A glutamate on one of the target's strands is the landmark of this site: the starting antibody meets it with arginines and hydrophobic side chains from a single heavy-chain loop. The target is a Mop domain-containing protein from an unclassified Hydrogenophaga, and the sequence may cover just one domain of it. All structures and binding changes here come from computation, not from experiment.

Target: MVWVQLRTPGGASLTASVTRESADLLGLAPGLEVLALCKATAVTVLSAARVATAVKGDAAAQRCSLEGRVERVAKGADRDEVVLALEVGGHWVGFAPHPSTARVGSRAVATMPYAAFVVGLVG

Starting antibody Fv, heavy and light variable domains: VH: EVQLVESGGGLVQPGRSLTLSCGASGFTFSDKAMHWVRQAPGKGLEWVSGINDDGSTTGYADSVKGRFIISRDNAKNSLYLHMRSLTAEDTALYYCAKNLGFLMYRFSRANYWGQGTLVTVSS VL: QSVLTQPPSVSAAPGQKVAISCSGSTSNIGSNKVSWYQQFPGTAPKLLLYDNFLRPSGIPDRFSGSKSGTSATLGITGLQTGDEAVYFCSTWDDSKDTGLFGGGTKLTVL

In silico complex, binder last:
């Protein structure tokens, strides 16, 4: 497995894990513009109060974290869909498991595994 | 247009107390973690203390733990460092630094710094 | 003595390249993202790189960063005399619950 460090247009850093074969086939190299797709269902939204514990384990757990504020919440049966406005700019969608304190304006962190990303070429 | 202006430094005798202030403008102060970093004359940088955006979490370097207290007043856009039991080892230029995000555990993202206020602890 | 170890100095000629290392441990560089600061004499530090390799607006791409295991590296290509400064690495240490800076590396451009 190869870890690919990515910069979003908004200035966030993400890490994707891909196979060596995929990295070679795509010609991945520093500076290459790529698309990175992540299903919102692979993104967990946690309240700021829980973030310190979650973030300290990121590297060992092979997970990324993005800080933001809740812009929108859509209530669901067992979890809520949450749209975050990221601190570095841009938006990210994920799910807050119940019980959830996510409300518009609250601080939150989106966390997702490196393996949740699918990387492809632009064009 | 981000400005951080430190004040309150000066010459003090060992064992005395001093309070540093940092006035912030050009950004939403209540959204960002803040830090104090010091630099002894001719020496390197030392992280002193940090505080989350809402003040709920604080941290201290071992060298100042139990003697220094960080606080913030978000209504006044002000950060404070209350220093007591000062020793010669506390002599330094004290910088106020703004974090990119709201988590002080992401300390190494200090994207704007003030010009510092000098504290000299001498008999 | 810094927990994050940097060489005290490096030097190279204008137009050349240099790498500045920062060595730490699993609880700091191994678990947390690394930033680099540039400091000219008499001025506040300036954020040069964050999150291992990201450049803030206004930082030219001849400054680059990488991290492998418990070590990080700042790379500078196309050296200019204006790059003479002290360079600090920085990260968080999970076990000590503290922010860390390296001891700083003085870059001389000869």
């Amino acid at each position: 497995m190869v870890w690919v460090q990515l910069r979003t247009p908004g200035g966030a850093s993400l890490t994707a894990s891909v196979t060596r074969e995929s990295a070679d086939l795509l010609g991945l190299a520093p500076g290459l513009e790529v698309l990175a797709l992540c299903k919102a269902t692979a993104v967990t939204v946690l309240s700021a109060a829980r973030v310190a514990t979650a973030v300290k384990g990121d590297a060992a757990a092979q997970r990324c974290s993005l800080e933001g504020r809740v812009e929108r919440v859509a209530k669901g049966a067992d979890r809520d869909e949450v749209v975050l406005a990221l601190e570095v700019g841009g938006h990210w969608v994920g799910f807050a498991p119940h019980p959830s304190t996510a409300r518009v304006g609250s601080r939150a962190v989106a966390t997702m595994p490196y393996a949740a990303f699918v990387v492809g070429l632009v064009g | 247009e981000v400005q951080l202006v430190e004040s309150g430094g000066g010459l003090v005798q060992p064992g005395r107390s001093l309070t540093l202030s940092c006035g912030a403008s050009g950004f939403t102060f209540s959204d960002k973690a803040m830090h104090w970093v010091r630099q002894a004359p001719g020496k390197g940088l030392e992280w002193v203390s940090g505080i989350n955006d809402d003040g709920s979490t604080t941290g201290y370097a071992d060298s100042v733990k139990g003697r220094f207290i960080i606080s913030r007043d978000n209504a006044k856009n002000s950060l404070y460092l209350h220093m007591r039991s000062l020793t010669a080892e506390d002599t330094a230029l004290y910088y106020c630094a703004k974090n990119l995000g709201f988590l002080m555990y992401r300390f190494s993202r200090a994207n704007y710094w003030g010009q510092g206020t000098l504290v000299t602890v001498s008999s | 003595q810094s927990v994050l170890t940097q060489p005290p100095s490096v030097s190279a000629a204008p137009g050349q390249k240099v790498a500045i290392s920062c060595s730490g441990s699993t609880s700091n560089i191994g678990s947390n993202k690394v930033s680099w600061y540039q400091q000219f004499p008499g001025t506040a530090p300036k954020l040069l790189l964050y999150d291992n390799f990201l450049r803030p607006s206004g930082i030219p791409d001849r400054f680059s960063g990488s991290k492998s295991g418990t070590s990080a590296t700042l790379g500078i290509t196309g050296l200019q005399t204006g790059d003479e400064a002290v360079y600090f690495c920085s990260t968080w240490d999970d076990s000590k619950d503290t922010g860390l800076f390296g001891g700083g590396t003085k870059l001389t451009v000869l």

Numbering runs sequentially along each chain rather than by an antibody scheme. The landmark is target Glu67, contacted by heavy Phe102, Leu103, Arg106 and Arg109 of CDR-H3. Acidic residues in CDR-H1 and CDR-H2 pair with target Arg69 and Arg107, while CDR-L2 lies over target Gln5, Arg7 and Ser13. Each step is made from, and compared with, the parent sequence, meaning the best design up to that point.

## Step 1: heavy Thr57 and light Asp94

The swaps are heavy Thr57 to Asp in CDR-H2 and light Asp94 to Val in CDR-L3. Thr57 has no lasting contact with the target, and Asp94 only grazes target Lys56. Upon these swaps, the complex is predicted to form more readily, and both enter the parent sequence.

Heavy Asp57 brushes target Ala52, and light Val94 rests against target Lys56. Lysine has a long hydrocarbon stem beneath its charge, which may suit valine, though either swap could be responsible.

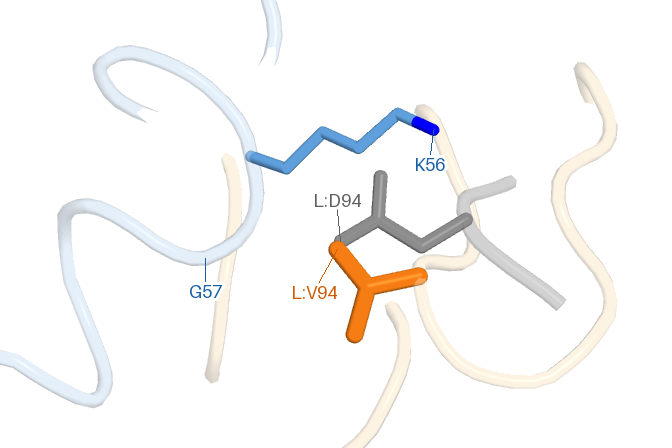
Light Asp94 to Val beside target Lys56 and Gly57, with the old side chain gray, the new one orange and target residues blue. Here and below, any dashes link polar atoms that lie close in one sampled model; the text goes by what most predictions agree on, which may be fewer bonds.

## Step 2: heavy Met104 and light Val94

Heavy Met104, a CDR-H3 residue with no consistent target contact, goes to Leu, and light Val94, which leans on target Lys56, goes to Ser. In this variant, predicted recognition of the target is poorer, so the parent sequence stays.

The complex cannot be placed reliably. Serine, like the original aspartate, offers little nonpolar surface to the lysine stem, but the branched leucine might also disturb CDR-H3.

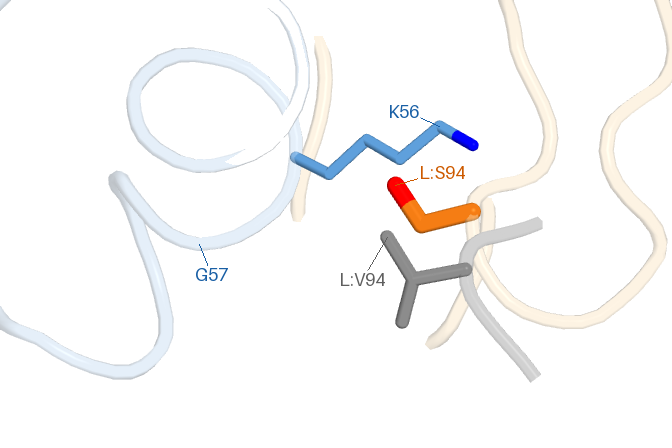
Light Val94 to Ser, with target Lys56 and Gly57.

## Step 3: light Leu54

Light Leu54 to Asn changes a CDR-L2 residue lying against target Arg7 and Ser13. As long as this swap is included, the binder is predicted to track the parent sequence closely. It is not kept.

Asn54 still contacts target Arg7 and adds a hydrogen bond to the backbone of target Gly11, while light Lys33 and Asp51 lose their hydrogen bonds to target Ser13. The gains and losses appear to cancel.

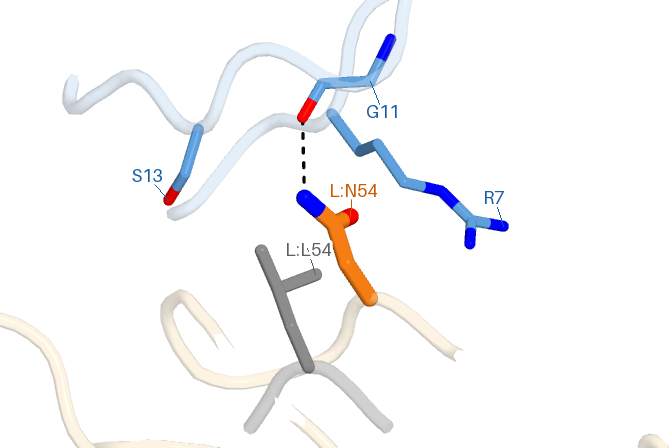
Light Leu54 to Asn, with target Arg7, Gly11 and Ser13.

## Step 4: light Phe53

Light Phe53 to Asp replaces a CDR-L2 ring that sits on target Gln5 and Leu6. Modelled binding by this variant trails that of the parent sequence, and the swap is dropped.

No dependable arrangement of the complex emerges. The swap is made alone, so the loss belongs to this position. A small charged group is costly to shield from water and probably cannot replace the ring's nonpolar contact with the strand.

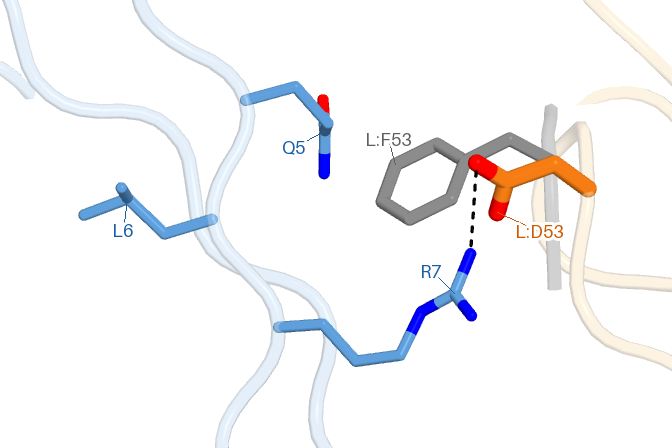
Light Phe53 to Asp, with target Gln5, Leu6 and Arg7.

## Step 5: heavy Asp54 and light Tyr50

Heavy Asp54 to Gly is paired with light Tyr50 to Leu. Asp54, in CDR-H2, lies against target Arg107 and forms a salt bridge with it, while framework Tyr50 just reaches target Gly11. With these swaps, predicted binding weakens, and neither is kept.

The binder's position is uncertain. Glycine removes the charge and may loosen the loop, while losing the tyrosine could alter the support for CDR-L2. The two effects cannot be separated.

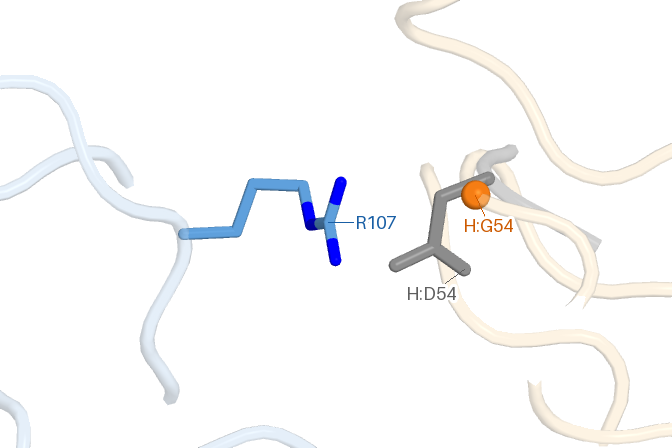
Heavy Asp54 to Gly, with target Arg107.

## Step 6: heavy Asn99 and light Phe53

Heavy Asn99, in CDR-H3 and without a stable target contact, goes to Arg. Light Phe53, on target Gln5 and Leu6, goes to Ile. The pair is expected to improve binding, and both swaps join the parent sequence.

The antibody settles into a different position. Heavy Arg99 forms a salt bridge with target Glu67, and light Ile53 nestles against target Trp3, Val4 and Thr15. Light Lys33 and Arg55 gain hydrogen bonds involving backbone, to target Arg63 and Gln5 respectively. Heavy Asp54 gives up its salt bridge to target Arg107, and heavy Tyr105 leaves target Ala52 and Lys56. Both the new charge pair and the compact hydrophobic fit plausibly help, but neither is isolated.

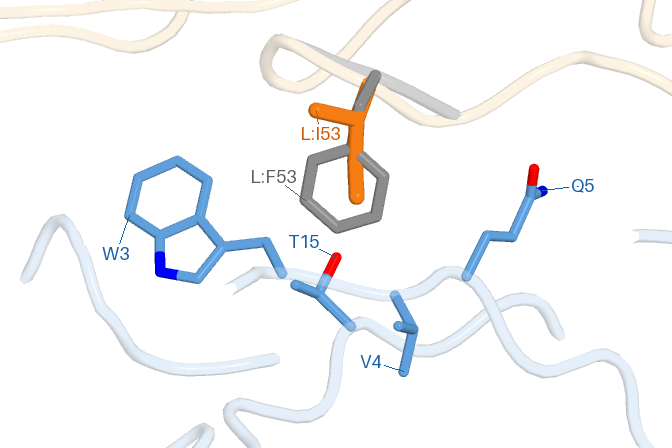
Light Phe53 to Ile, with target Trp3, Val4, Gln5 and Thr15 and the old binder laid onto the new pose.

## Step 7: light Asn32 and Ile53

Light Asn32 to Ala alters a CDR-L1 residue with no regular target contact, and light Ile53 to Ser alters the one against target Trp3, Val4 and Thr15. Upon these swaps, the complex is predicted to form far less readily. The parent sequence stands.

Ala32 skims target Ala59, and Ser53 holds no lasting contact. The binder moves, breaking the salt bridge from heavy Arg109 to target Glu67 and the hydrogen bond from light Lys33 to target Arg63. Serine is probably too small and polar to cover the patch, although Ala32 may contribute.

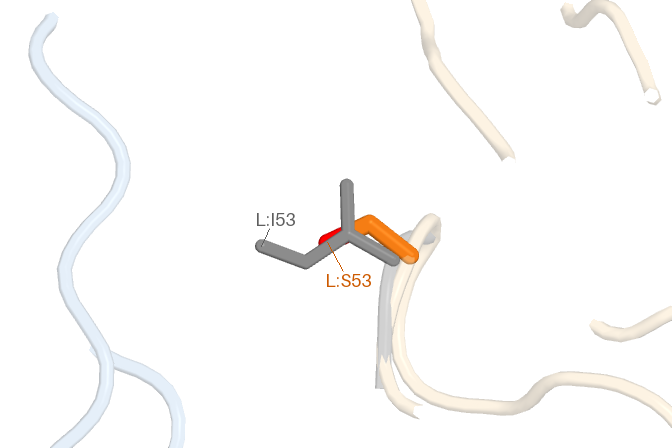
Light Ile53 to Ser, with the old binder laid onto the new pose and no target residue near enough to draw.

## Step 8: light Ile53 and Leu54

Light Ile53, at target Trp3, Val4 and Thr15, returns to Phe, and light Leu54, at target Gln5 and Ser13, goes to Lys. In this variant, modelled recognition is much poorer, and both swaps are discarded.

There is no trustworthy structure to inspect. The ring may fit the repositioned interface less well than isoleucine, and the lysine could bring positive charge near target Arg7. Asparagine was tolerated at light position 54 earlier, but in a different pose.

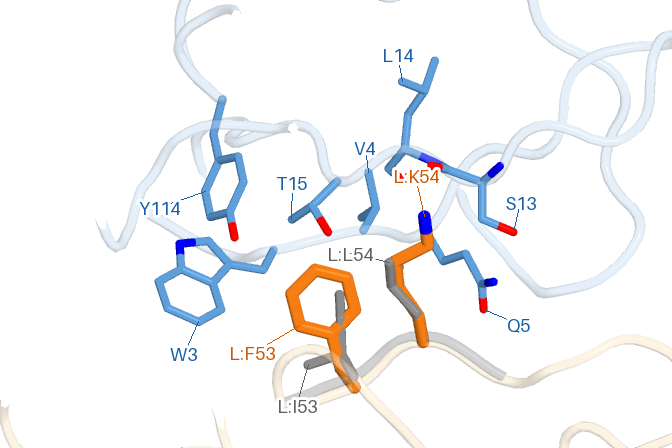
Light Ile53 to Phe and Leu54 to Lys, laid onto the earlier pose, with target Trp3, Val4, Gln5, Ser13, Leu14, Thr15 and Tyr114.

## Step 9: heavy Ser30 and light Lys33

The swaps are heavy Ser30 to Thr in CDR-H1 and light Lys33 to Arg in CDR-L1. Ser30 makes no persistent target contact, while Lys33 hydrogen-bonds to the backbone of target Arg63. As long as both are included, the binder is predicted to underperform the parent sequence, so they are set aside.

Heavy Thr30 grazes target Arg69, and light Arg33 forms a salt bridge with target Asp58. The antibody shifts: heavy Asp54 regains target Arg107, but heavy Arg109 loses target Glu67, and light Ile53 slips off target Trp3 and Thr15. The new salt bridges seem not to repay those losses.

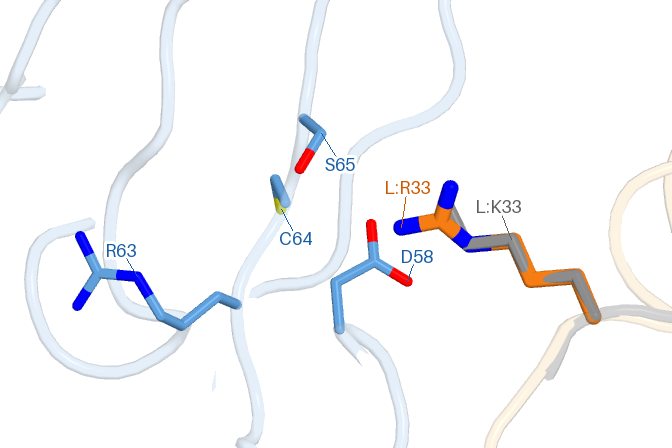
Light Lys33 to Arg, with target Asp58, Arg63, Cys64 and Ser65 and the old binder laid onto the new pose.

## Step 10: heavy Asn111

Heavy Asn111 to Asp changes a CDR-H3 residue that does not consistently reach the target. Predicted binding by this variant surpasses that of the parent sequence, and the swap is carried forward.

Asp111 also stays clear of the target, though heavy Leu103 now contacts target Arg107. Direct contacts do not explain the gain. The added negative charge might steady this arginine-rich loop.

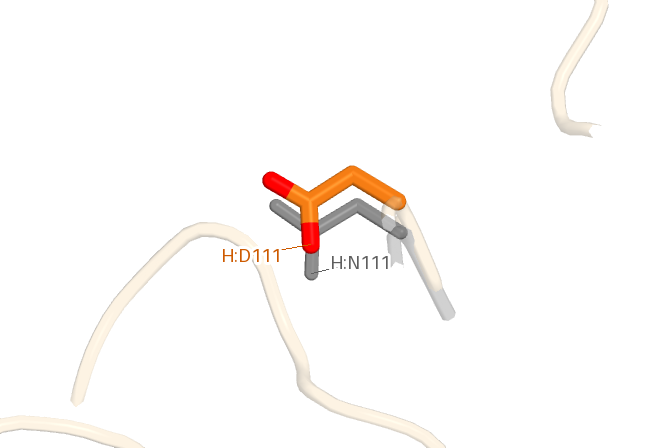
Heavy Asn111 to Asp, with no target residue near enough to draw.

## Step 11: heavy Gly101 and Phe102

Heavy Gly101 to Ala and Phe102 to Trp both enlarge CDR-H3 residues. Gly101 lightly touches target Glu67 and Glu87. Phe102 lies among target Glu67, Gly68, Glu87 and Arg107, with a backbone hydrogen bond to Glu67. With these swaps, predicted binding weakens sharply, and the parent sequence is retained.

The complex has no reliable placement. Tryptophan may be too large for this spot, or alanine may restrict a backbone shape that glycine allows.

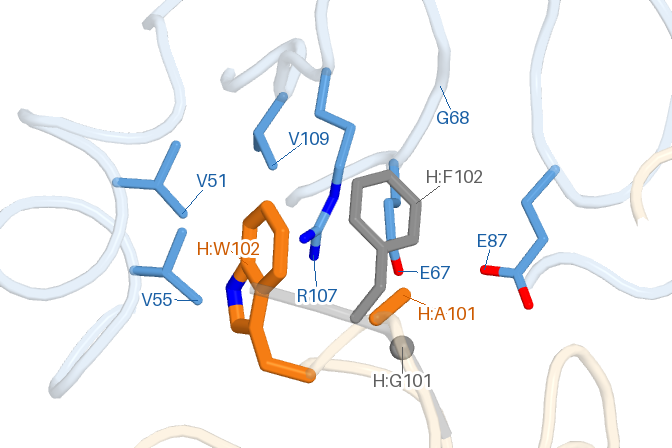
Heavy Gly101 to Ala and Phe102 to Trp, with target Val51, Val55, Glu67, Gly68, Glu87, Arg107 and Val109.

## Step 12: light Gly30 and Ile53

Light Gly30, in CDR-L1 and only marginally touching target Asp58, goes to Leu. Light Ile53, covering target Trp3, Val4, Gln5 and Thr15, goes to Asp. The pair is expected to weaken binding greatly and is not kept.

In a displaced pose, Leu30 meets target Trp3 and Asp53 forms a salt bridge with target Arg7. Light Asn52 loses target Trp3, light Lys33 loses target Arg63, and heavy Leu103 loses target Val109. As in step 4, aspartate seems a poor substitute for a hydrophobic residue, even when it finds a partner.

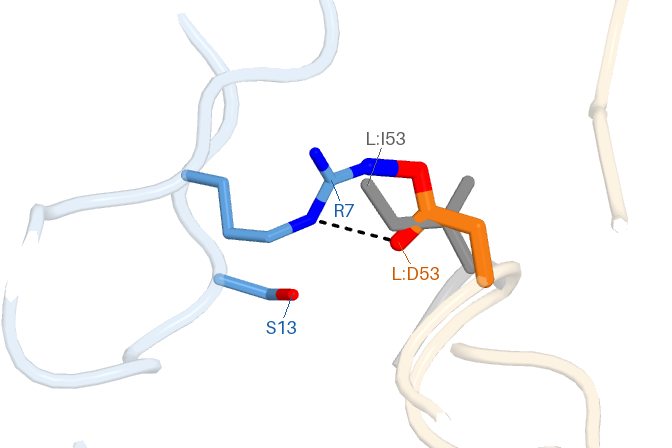
Light Ile53 to Asp, with target Arg7 and Ser13 and the old binder laid onto the new pose.

## Step 13: light Asn52 and Ile53

Light Asn52 to Pro and Ile53 to Thr change CDR-L2 neighbours that both contact target Trp3, with Ile53 also on target Val4, Gln5 and Thr15. Upon these swaps, the modelled complex forms much less readily. Neither is adopted.

The binder's placement is unresolved. Threonine keeps isoleucine's branching but is smaller and more polar, and proline may distort the loop. Either could spoil the fit.

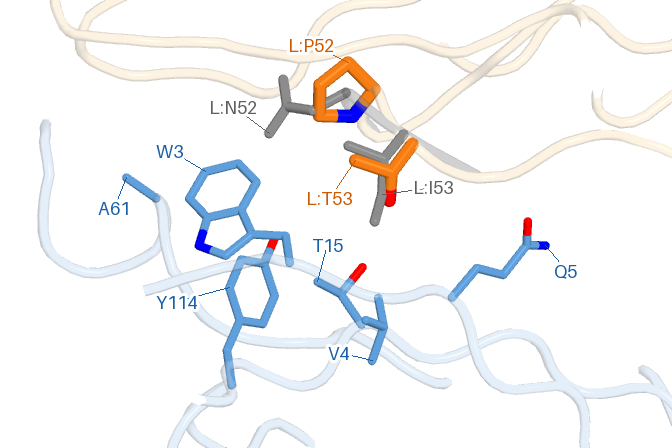
Light Asn52 to Pro and Ile53 to Thr, laid onto the earlier pose, with target Trp3, Val4, Gln5, Thr15, Ala61 and Tyr114.

## Step 14: light Gly30

Light Gly30 to Leu is now made alone, at the residue that grazes target Asp58. In this variant, predicted recognition is poorer, and the parent sequence is unchanged.

Leu30 again reaches target Trp3, and the antibody moves. Heavy Asp31 and Asp54 gain contacts with target Arg69 and Arg107 respectively, but heavy Phe102 loses target Gly68, and heavy Leu103 loses target Ala48 and Arg107. The added bulk appears to pull CDR-H3 out of place. The larger loss in step 12 suggests that light Asp53 carried a cost of its own.

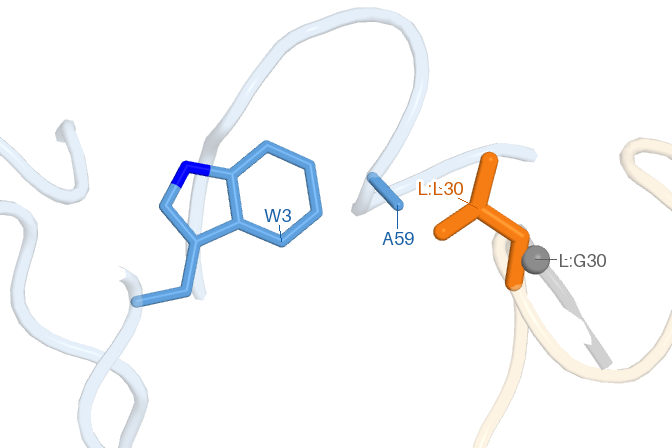
Light Gly30 to Leu, with target Trp3 and Ala59 and the old binder laid onto the new pose.

## What this target wants from a binder

The best design is the parent sequence from step 10, carrying heavy Thr57 to Asp, Asn99 to Arg and Asn111 to Asp, with light Phe53 to Ile and Asp94 to Val. Its predicted binding is far better than the starting antibody's, though the modelled interface is only moderately certain.

Final sequence: VH: EVQLVESGGGLVQPGRSLTLSCGASGFTFSDKAMHWVRQAPGKGLEWVSGINDDGSDTGYADSVKGRFIISRDNAKNSLYLHMRSLTAEDTALYYCAKRLGFLMYRFSRADYWGQGTLVTVSS VL: QSVLTQPPSVSAAPGQKVAISCSGSTSNIGSNKVSWYQQFPGTAPKLLLYDNILRPSGIPDRFSGSKSGTSATLGITGLQTGDEAVYFCSTWDVSKDTGLFGGGTKLTVL

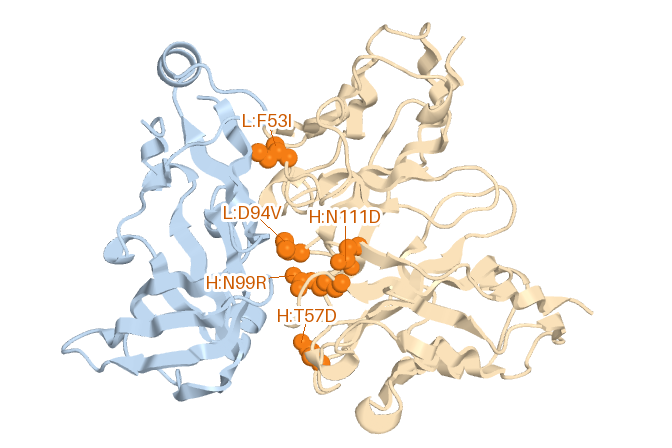
The whole final complex, with the target pale blue, the binder pale orange and side chains that differ from the start as orange spheres.

The predictions favor positive charge around target Glu67, supplied by heavy Arg99 and Arg109, with hydrophobic residues alongside. Heavy Phe102 lies across target Glu67 and Gly68, heavy Leu103 reaches target Ala48 and Val109, and heavy Met104 meets target Val51 and Ala52. Complementary charges border them: heavy Asp31 with target Arg69, heavy Lys32 with target Glu87, and heavy Asp53 with target Arg107. Aspartate is also favored at heavy position 111, apparently indirectly. Heavy Asp57 and light Val94 make no firm contact in the final pose, so their role there is unclear.

On the light chain, the predictions favor a compact hydrophobic residue at position 53, against target Trp3, Val4, Gln5 and Thr15. Light Asn52, Leu54 and Arg55 extend that contact along the strands, and light Lys33 holds the backbone of target Arg63.

They disfavor small polar or acidic residues at light position 53, leucine at light position 30, and enlarging heavy positions 101 and 102 together, although much of this evidence comes from paired swaps. A new salt bridge is no assurance of better predicted binding when it comes with a shift that loosens CDR-H3 or uncovers the patch around target Trp3.